# A nanobody against a gammaproteobacterial tetratricopeptide repeat protein

The target is a tetratricopeptide repeat protein from Gammaproteobacteria, possibly a single domain of it.

Target sequence: MKTLFIALSTLTFSLAQAATIEQIDAAANTMDLKQLTVYAAENPADYNKAYASYRLSIVAGLTGQRDQAEQALDLAQSVLEQLTTAQPQADHLALLSSVYGMQIGNNPIKGALYGPKAGKAIQQATELEPANPRVSLIKAITAYNTPAVFGGSKQSAVELSSKAIELYAEPCQQICWGHAEAYTWRGLAKQELGDKAGAIADWTKAVEVEPSYGWAKFLLTQQQSYSQNR

Starting nanobody (VHH): DVQLVESGGGLVQAGGSLGLSCAASGTISKNNFMGWYRQAPGKQREMVATSTRDGSTYYADSAKGRFTISRDNAKNTVYLQMNSLKPEDTAVYYCNYHKSSGGKPSKDYWGQGTQVTVSS

A model of the two together, with the target as the first chain:
């Protein structure tokens, strides 16, 4: 007797690797909802899980999956709150501020609750790492998306994204995202200020620094299609 | 794509009252702020009053107690009732529509402005 088995299959397993920021960005750049769902679920409760959940919330919202967008945003918030309670880091605090801002954007009634929390988190991030390009980028995103009555400004968004772009000239160490996004938000802010040529130039730069960057490609295609239809 | 049409500006004596209205048309979002800003000659544009779709209101200190913002969501129209007007209220008043979103960039739309002049 016999064929042996299988009880030894424990020697043959492969550990699934936690998703990297580069892998998460690749999925977000192609609007890959299914892949982002896997990354948000399978990463350990660290920055990369929060980042995957953050990108999942955005993509789910853009594709009409409102409940999934809300659940992903709540997950990103919960992970980042745990991380920042344990040991505050600038990148954790900055992303948490952006997550609070998105909670308000999805439901403005939450402004009284999350507005002060977003402000405190980004101020702490700035104090910890004033030269962190992602901190400046998230400040620019906040300035862009905040109503003027609460201190938002498209001009401030241009200035803050310009600072972020300057800071992205330094090589990244560990957390590496946002260079193309900084150009993209600056272009959006310039467009809102009536500078269409400046917007197109910035979106072109975004694709130049990251050729796979889907958002800036979409914005450029929208401008080309609009021009051809006139 | 939202278009804003202001009306109701004009000349009024100090201590008088004036009502402004602003109708929004086009692609109207669920999450928005509508409000009034003003710009006097040589000054920066400033918030006067803002209202959310759910009825929350926000006022500049210079407007509190004198101005009342209200809105009609069925008509996508915001109103500013201005009482006890002072010469320093003289400005171009702009309607603003702020489209809020968590996953998309927000968008600001501005009206052409309506002149309010308060004579002493």
């Amino acid at each position: 007797m016999k064929t042996l088995f299988i009880a030894l299959s424990t020697l043959t397993f492969s550990l699934a690797q936690a998703a990297t920021i580069e892998q998460i960005d690749a999925a977000a750049n192609t609007m890959d909802l299914k892949q982002l769902t896997v990354y948000a679920a399978e990463n350990p409760a660290d920055y990369n899980k929060a980042y995957a959940s953050y990108r999942l919330s955005i993509v789910a919202g853009l594709t009409g999956q409102r409940d999934q967008a809300e659940q992903a945003l709540d997950l990103a918030q919960s992970v980042l709150e745990q991380l920042t309670t344990a040991q505050p880091q600038a990148d954790h605090l900055a992303l948490l501020s952006s997550v609070y801002g998105m909670q308000i954007g999805n439901n403005p009634i939450k402004g009284a609750l999350y507005g002060p929390k977003a402000g405190k988190a980004i101020q702490q991030a700035t104090e910890l790492e004033p030269a962190n390009p992602r901190v400046s980028l998230i400040k620019a995103i906040t300035a862009y998306n905040t109503p003027a009555v609460f201190g938002g400004s498209k001009q401030s968004a241009v200035e803050l994204s310009s600072k972020a772009i300057e800071l992205y000239a330094e090589p990244c160490q560990q957390i590496c995202w946002g260079h193309a996004e900084a150009y993209t938000w600056r272009g959006l802010a310039k467009q809102e200020l009536g500078d269409k040529a400046g917007a197109i130039a910035d979106w072109t730069k975004a694709v130049e620094v990251e050729p796979s960057y889907g958002w800036a490609k979409f914005l450029l295609t929208q401008q080309q299609s609009y021009s051809q239809n006139r | 794509d939202v278009q804003l049409v202001e009306s109701g500006g004009g000349l009024v004596q100090a201590g008088g009252s004036l009502g402004l209205s602003c109708a929004a048309s086009g692609t109207i979002s669920k999450n928005n702020f509508m409000g009034w800003y003003r710009q006097a000659p040589g000054k920066q544009r400033e918030m006067v009053a803002t209202s959310t779709r759910d009825g929350s209101t926000y006022y500049a200190d210079s407007a509190k107690g004198r101005f009342t913002i209200s809105r009609d969501n069925a008509k996508n129209t915001v109103y500013l009732q201005m009482n006890s007007l002072k010469p320093e209220d003289t400005a171009v008043y702009y309607c603003n529509y702020h489209k809020s979103s968590g996953g998309k960039p927000s968008k600001d739309y501005w009206g052409q402005g309506t002149q309010v002049t308060v004579s002493s």

The site spans helical target residues from S57 to L73, the M102 to I109 segment, and the T146 to F150 loop with nearby Y144, N145 and K154. It extends to W185, L188, E192 and W215. Numbering is sequential along each chain, with no antibody scheme.

All structures and outcomes here are computational estimates, and none has been measured. Each trial edits the incumbent, the best design so far.

## Around the target's P108 and P147

Trial 1 makes H98I in CDR3, where the histidine hydrogen-bonds to the target's N145 backbone and rests against P147. The variant is predicted to bind far less tightly than the incumbent. It cannot be placed reliably on the target, perhaps because isoleucine's side chain cannot supply that hydrogen bond.

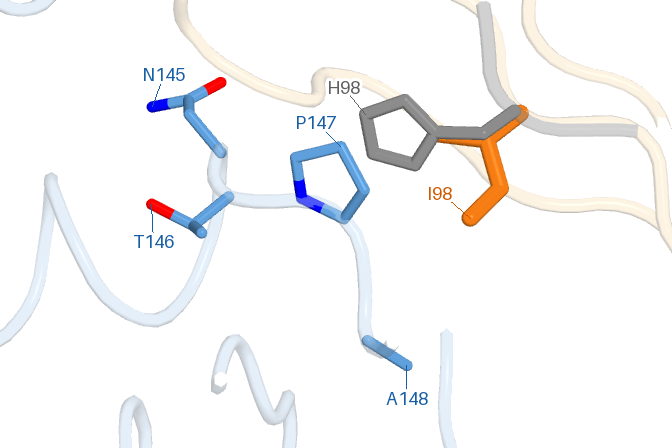
H98I laid onto the incumbent's pose, with the old side chain gray, the new one orange, and target residues N145 to A148 blue. Each close-up shows one of several predicted models, with close polar atoms joined by dashes; the text counts only contacts that most of the models share.

Trial 2 makes F33Y in CDR1, whose ring lies against the target's P147 and F150. The predicted advantage goes to the variant, which becomes the incumbent. Tyrosine keeps both contacts and also reaches P108, so the longer aromatic side chain probably helps bridge the two target segments.

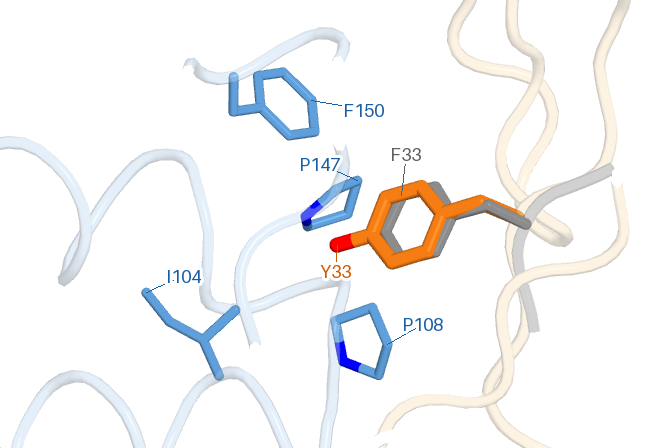
F33Y with target residues I104, P108, P147 and F150.

Trial 3 makes N31I in CDR1, replacing an asparagine that hydrogen-bonds to the target's N106 backbone and touches P108. With this edit, we expect looser binding. Isoleucine touches both residues without the hydrogen bond, which likely matters more than added hydrophobic surface. Elsewhere, binder D54 loses target I109, while binder S106 gains a backbone hydrogen bond to target Y144.

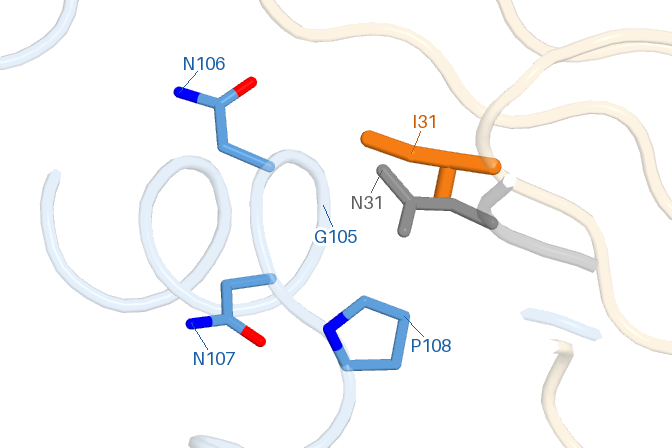
N31I with target residues G105 to P108.

Trial 4 makes Y33T, replacing the ring that spans the target's P108, P147 and F150. Predicted recognition of the target is far poorer, and no dependable pose emerges. Threonine is probably too short to cover the same surface.

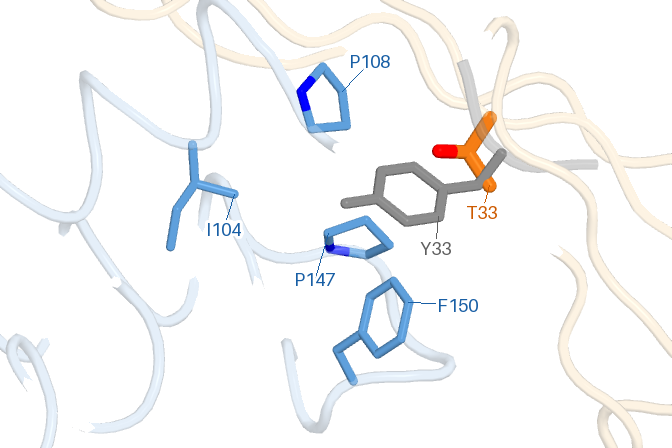
Y33T with target residues I104, P108, P147 and F150.

## CDR3 and the target's helices

Trial 5 combines K30F, T50L and P105G. Binder K30 sits near the target's like-charged R66, T50 in CDR2 touches target V149, and P105 nestles against target Y144, W185, L188 and W215. This variant's computed binding is far weaker than the incumbent's, and its placement is uncertain. Losing proline's rigidity and packing is a plausible cause, but the edits cannot be separated.

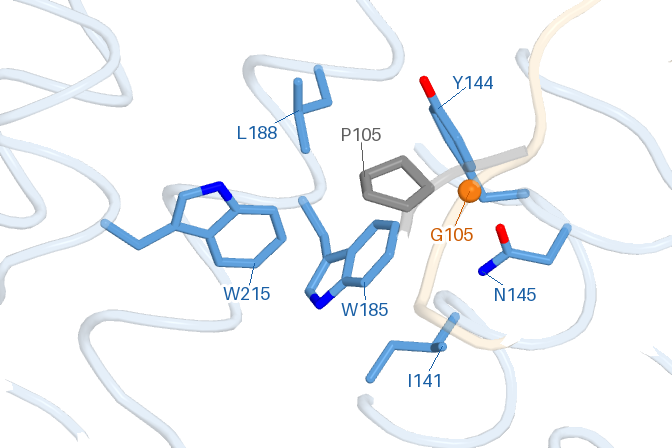
P105G laid onto the incumbent's pose, with target residues including Y144, W185, L188 and W215.

Trial 6 makes G103F in CDR3, where glycine only grazes the target's I58, L62, M102 and N106. The variant is expected to bind more tightly and becomes the incumbent. The ring meets target S57, G61, A69, L73, M102 and N106, and binder S106 gains a hydrogen bond to the target's N145 backbone. Phenylalanine seems to fill space between helices that glycine leaves empty.

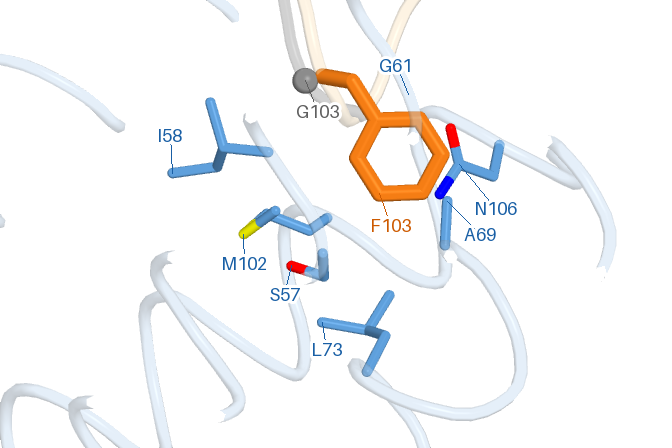
G103F with target residues including S57, G61, A69, L73, M102 and N106.

Trial 7 makes S100T, at a CDR3 serine that hydrogen-bonds to the target's G105 backbone. The modelled complex is about as tight as the incumbent's, so the edit is not kept. Threonine only brushes target G105 and P108, suggesting that the serine's bond is dispensable. A hydrogen bond from binder S106 also shifts from the target's N145 backbone to that of Y144.

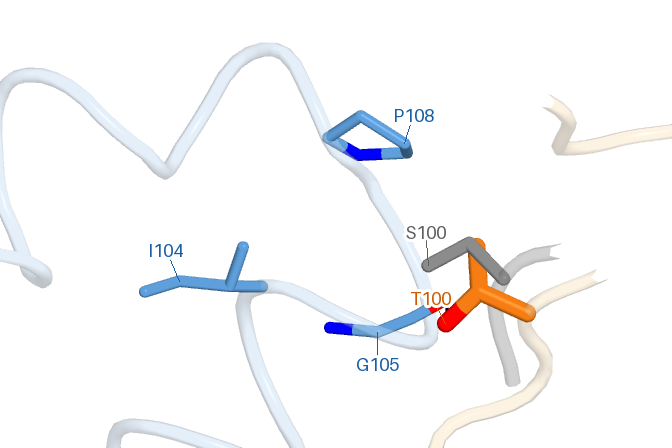
S100T with target residues I104, G105 and P108.

Trial 8 makes G102F, at a glycine whose backbone hydrogen-bonds to target N106. Predicted binding is roughly a tie, and the incumbent stays. The new ring contacts target S57, A69, E70, L73, M102 and N106, while binder F103 moves from target S57 and A69 to I58 and L62. Binder S100 loses its bond to target G105. The two rings probably compete for the same space.

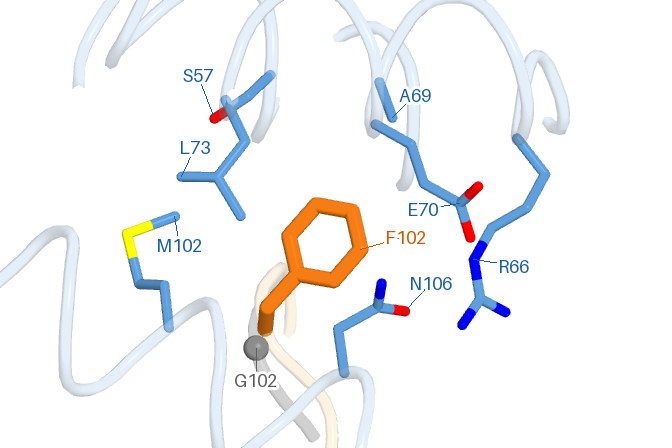
G102F with target residues including S57, A69, E70, L73, M102 and N106.

Trial 9 combines K30Q, P105F and S106L. Binder K30 has no consistent partner, P105 lies against target Y144, W185 and W215, and S106 hydrogen-bonds to target N145 through both side chain and backbone. With these edits, we expect far looser binding. No reliable pose is found. Crowding at 105 or loss of the hydroxyl at 106 could be responsible, though neither is tested alone.

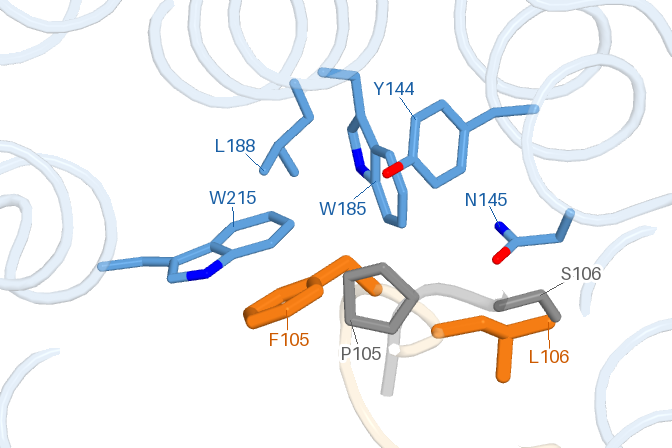
P105F and S106L with target residues Y144, N145, W185, L188 and W215.

## Across the three CDRs

Trial 10 combines N31G, T50L and F103V. Binder N31 bonds to the target's N106 backbone, T50 touches target V149, and F103 sits between the helices. Predicted recognition is poorer than the incumbent's. G31 scarcely reaches target P108, L50 shifts to target F150, and V103 meets target I58, G61 and L62. Framework Y37 also loses target A148. The missing hydrogen bond and altered packing may all contribute.

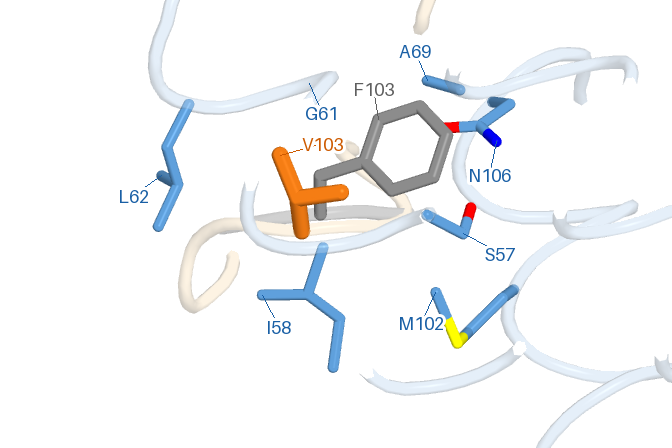
F103V with target residues including I58, G61, L62 and M102.

Trial 11 combines R53S, S100T and K107E. Binder R53 in CDR2 has no lasting contact, S100 bonds to the target's G105 backbone, and K107 in CDR3 forms a salt bridge with target E192. This variant's computed binding is stronger than the incumbent's, and all three edits carry forward. Neither S53 nor E107 holds a steady contact, and T100 only skims target G105 and P108. The contacts do not explain the gain.

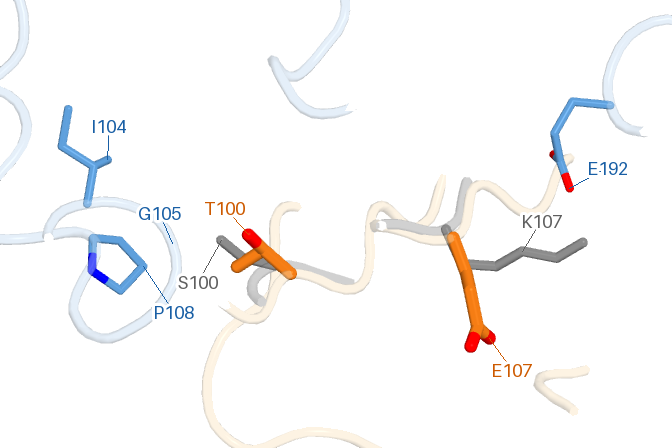
S100T and K107E with target residues I104, G105, P108 and E192.

Trial 12 combines N31L, T50F and D108S. Binder N31 engages target N106 and P108, T50 touches target V149, and D108 in CDR3 forms a salt bridge with target K154. The variant is expected to bind far less tightly than the incumbent. L31 retains only P108, F50 stays on V149, and S108 hardly reaches target K154 and E192. The lost polar interactions may together outweigh a new contact between binder T100 and target G105.

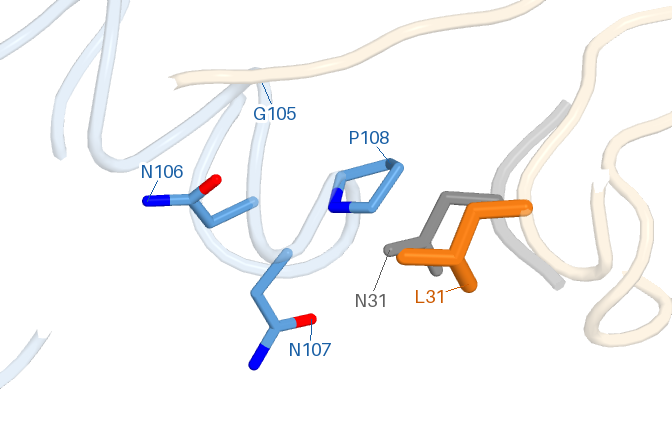
N31L with target residues G105 to P108.

## Around the target's V149, F150 and K154

Trial 13 makes T50I, at the CDR2 threonine beside target V149. The modelled complex is less tight than the incumbent's. Isoleucine still touches V149, but binder Y37 loses its hydrogen bond to that residue's backbone. The extra bulk may nudge the target loop away from the framework.

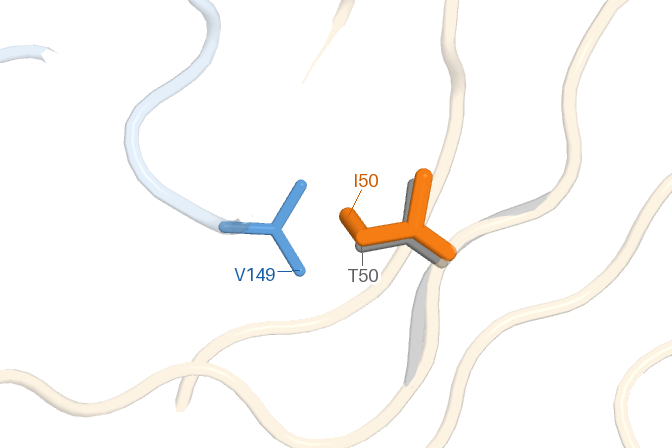
T50I with target residue V149.

Trial 14 makes D108I, at the aspartate paired with target K154. The predicted advantage goes to the incumbent by a wide margin. The variant has no trustworthy pose, plausibly because a hydrophobic side chain cannot answer the lysine's charge.

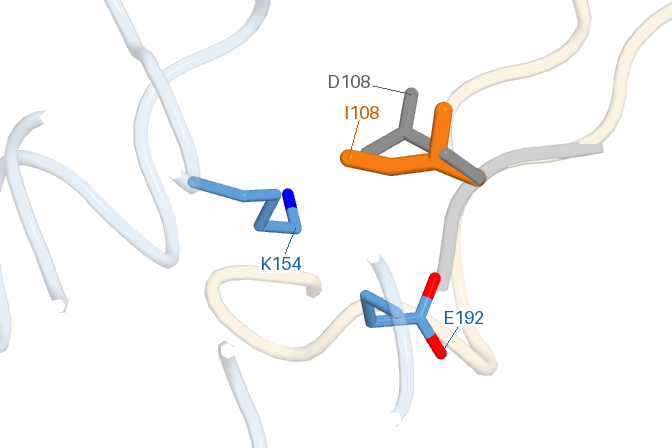
D108I laid onto the incumbent's pose, with target residues K154 and E192.

Trial 15 makes Y58D in CDR2, where tyrosine leans on target F150. With this edit, we expect far looser binding. Aspartate makes only glancing contact with target V149 and F150, and binder D54 loses target I109. A short, charged side chain is probably a poor match for this hydrophobic patch.

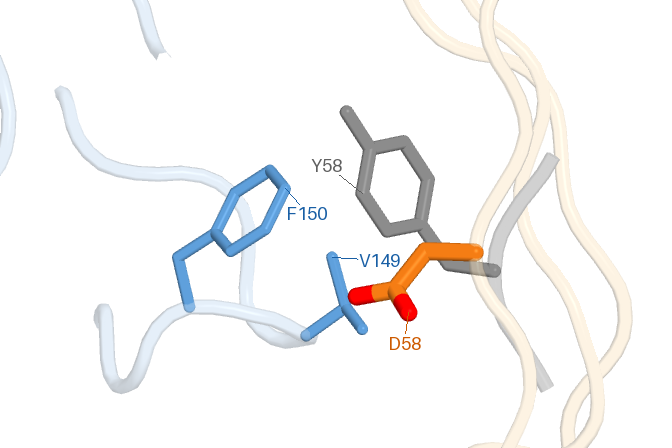
Y58D with target residues V149 and F150.

Trial 16 makes Y58S, replacing the same ring against target F150. Predicted recognition is poorer than the incumbent's, though the drop is smaller than with aspartate. Serine also scarcely reaches V149 and F150, suggesting that losing the ring is costly and that a negative charge adds to the cost.

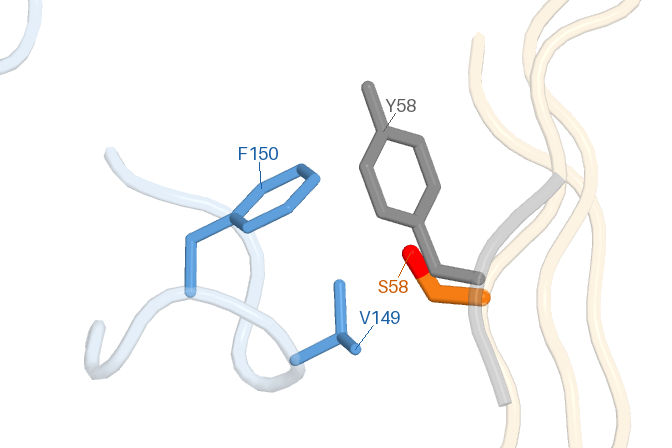
Y58S with target residues V149 and F150.

## The whole interface

The best design comes from trial 11 and carries F33Y, R53S, S100T, G103F and K107E. It is predicted to bind far better than the starting nanobody, with a confidently modelled interface.

Final sequence: DVQLVESGGGLVQAGGSLGLSCAASGTISKNNYMGWYRQAPGKQREMVATSTSDGSTYYADSAKGRFTISRDNAKNTVYLQMNSLKPEDTAVYYCNYHKTSGFKPSEDYWGQGTQVTVSS

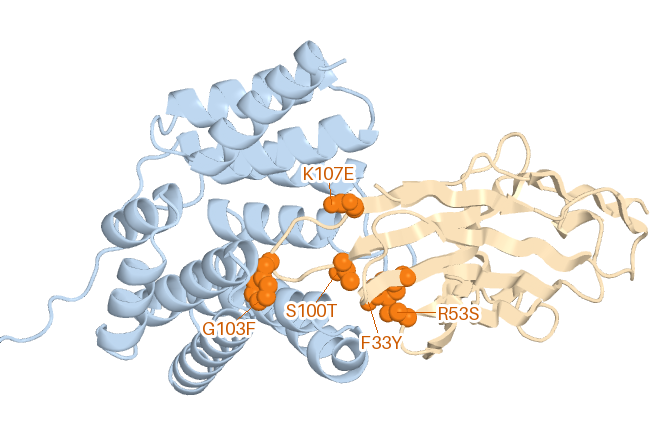
The final complex, with the target pale blue, the binder pale orange, and side chains that differ from the start as orange spheres.

The predictions favor aromatic side chains at three binder positions: Y33 across the target's P108, P147 and F150, Y58 against its F150, and F103 between its helices. They also favor polar partners, with binder N31 and H98 bonding to the backbones of target N106 and N145, and binder D108 pairing with target K154. Binder P105 and S106 appear worth keeping, although that evidence comes only from combined edits. The salt bridge to target E192 seems dispensable.

The predictions disfavor hydrophobic replacements at binder positions 31, 98 and 108, small side chains at 33 and 58, and added bulk at 50. A second ring at 102 brings no predicted gain once F103 is in place.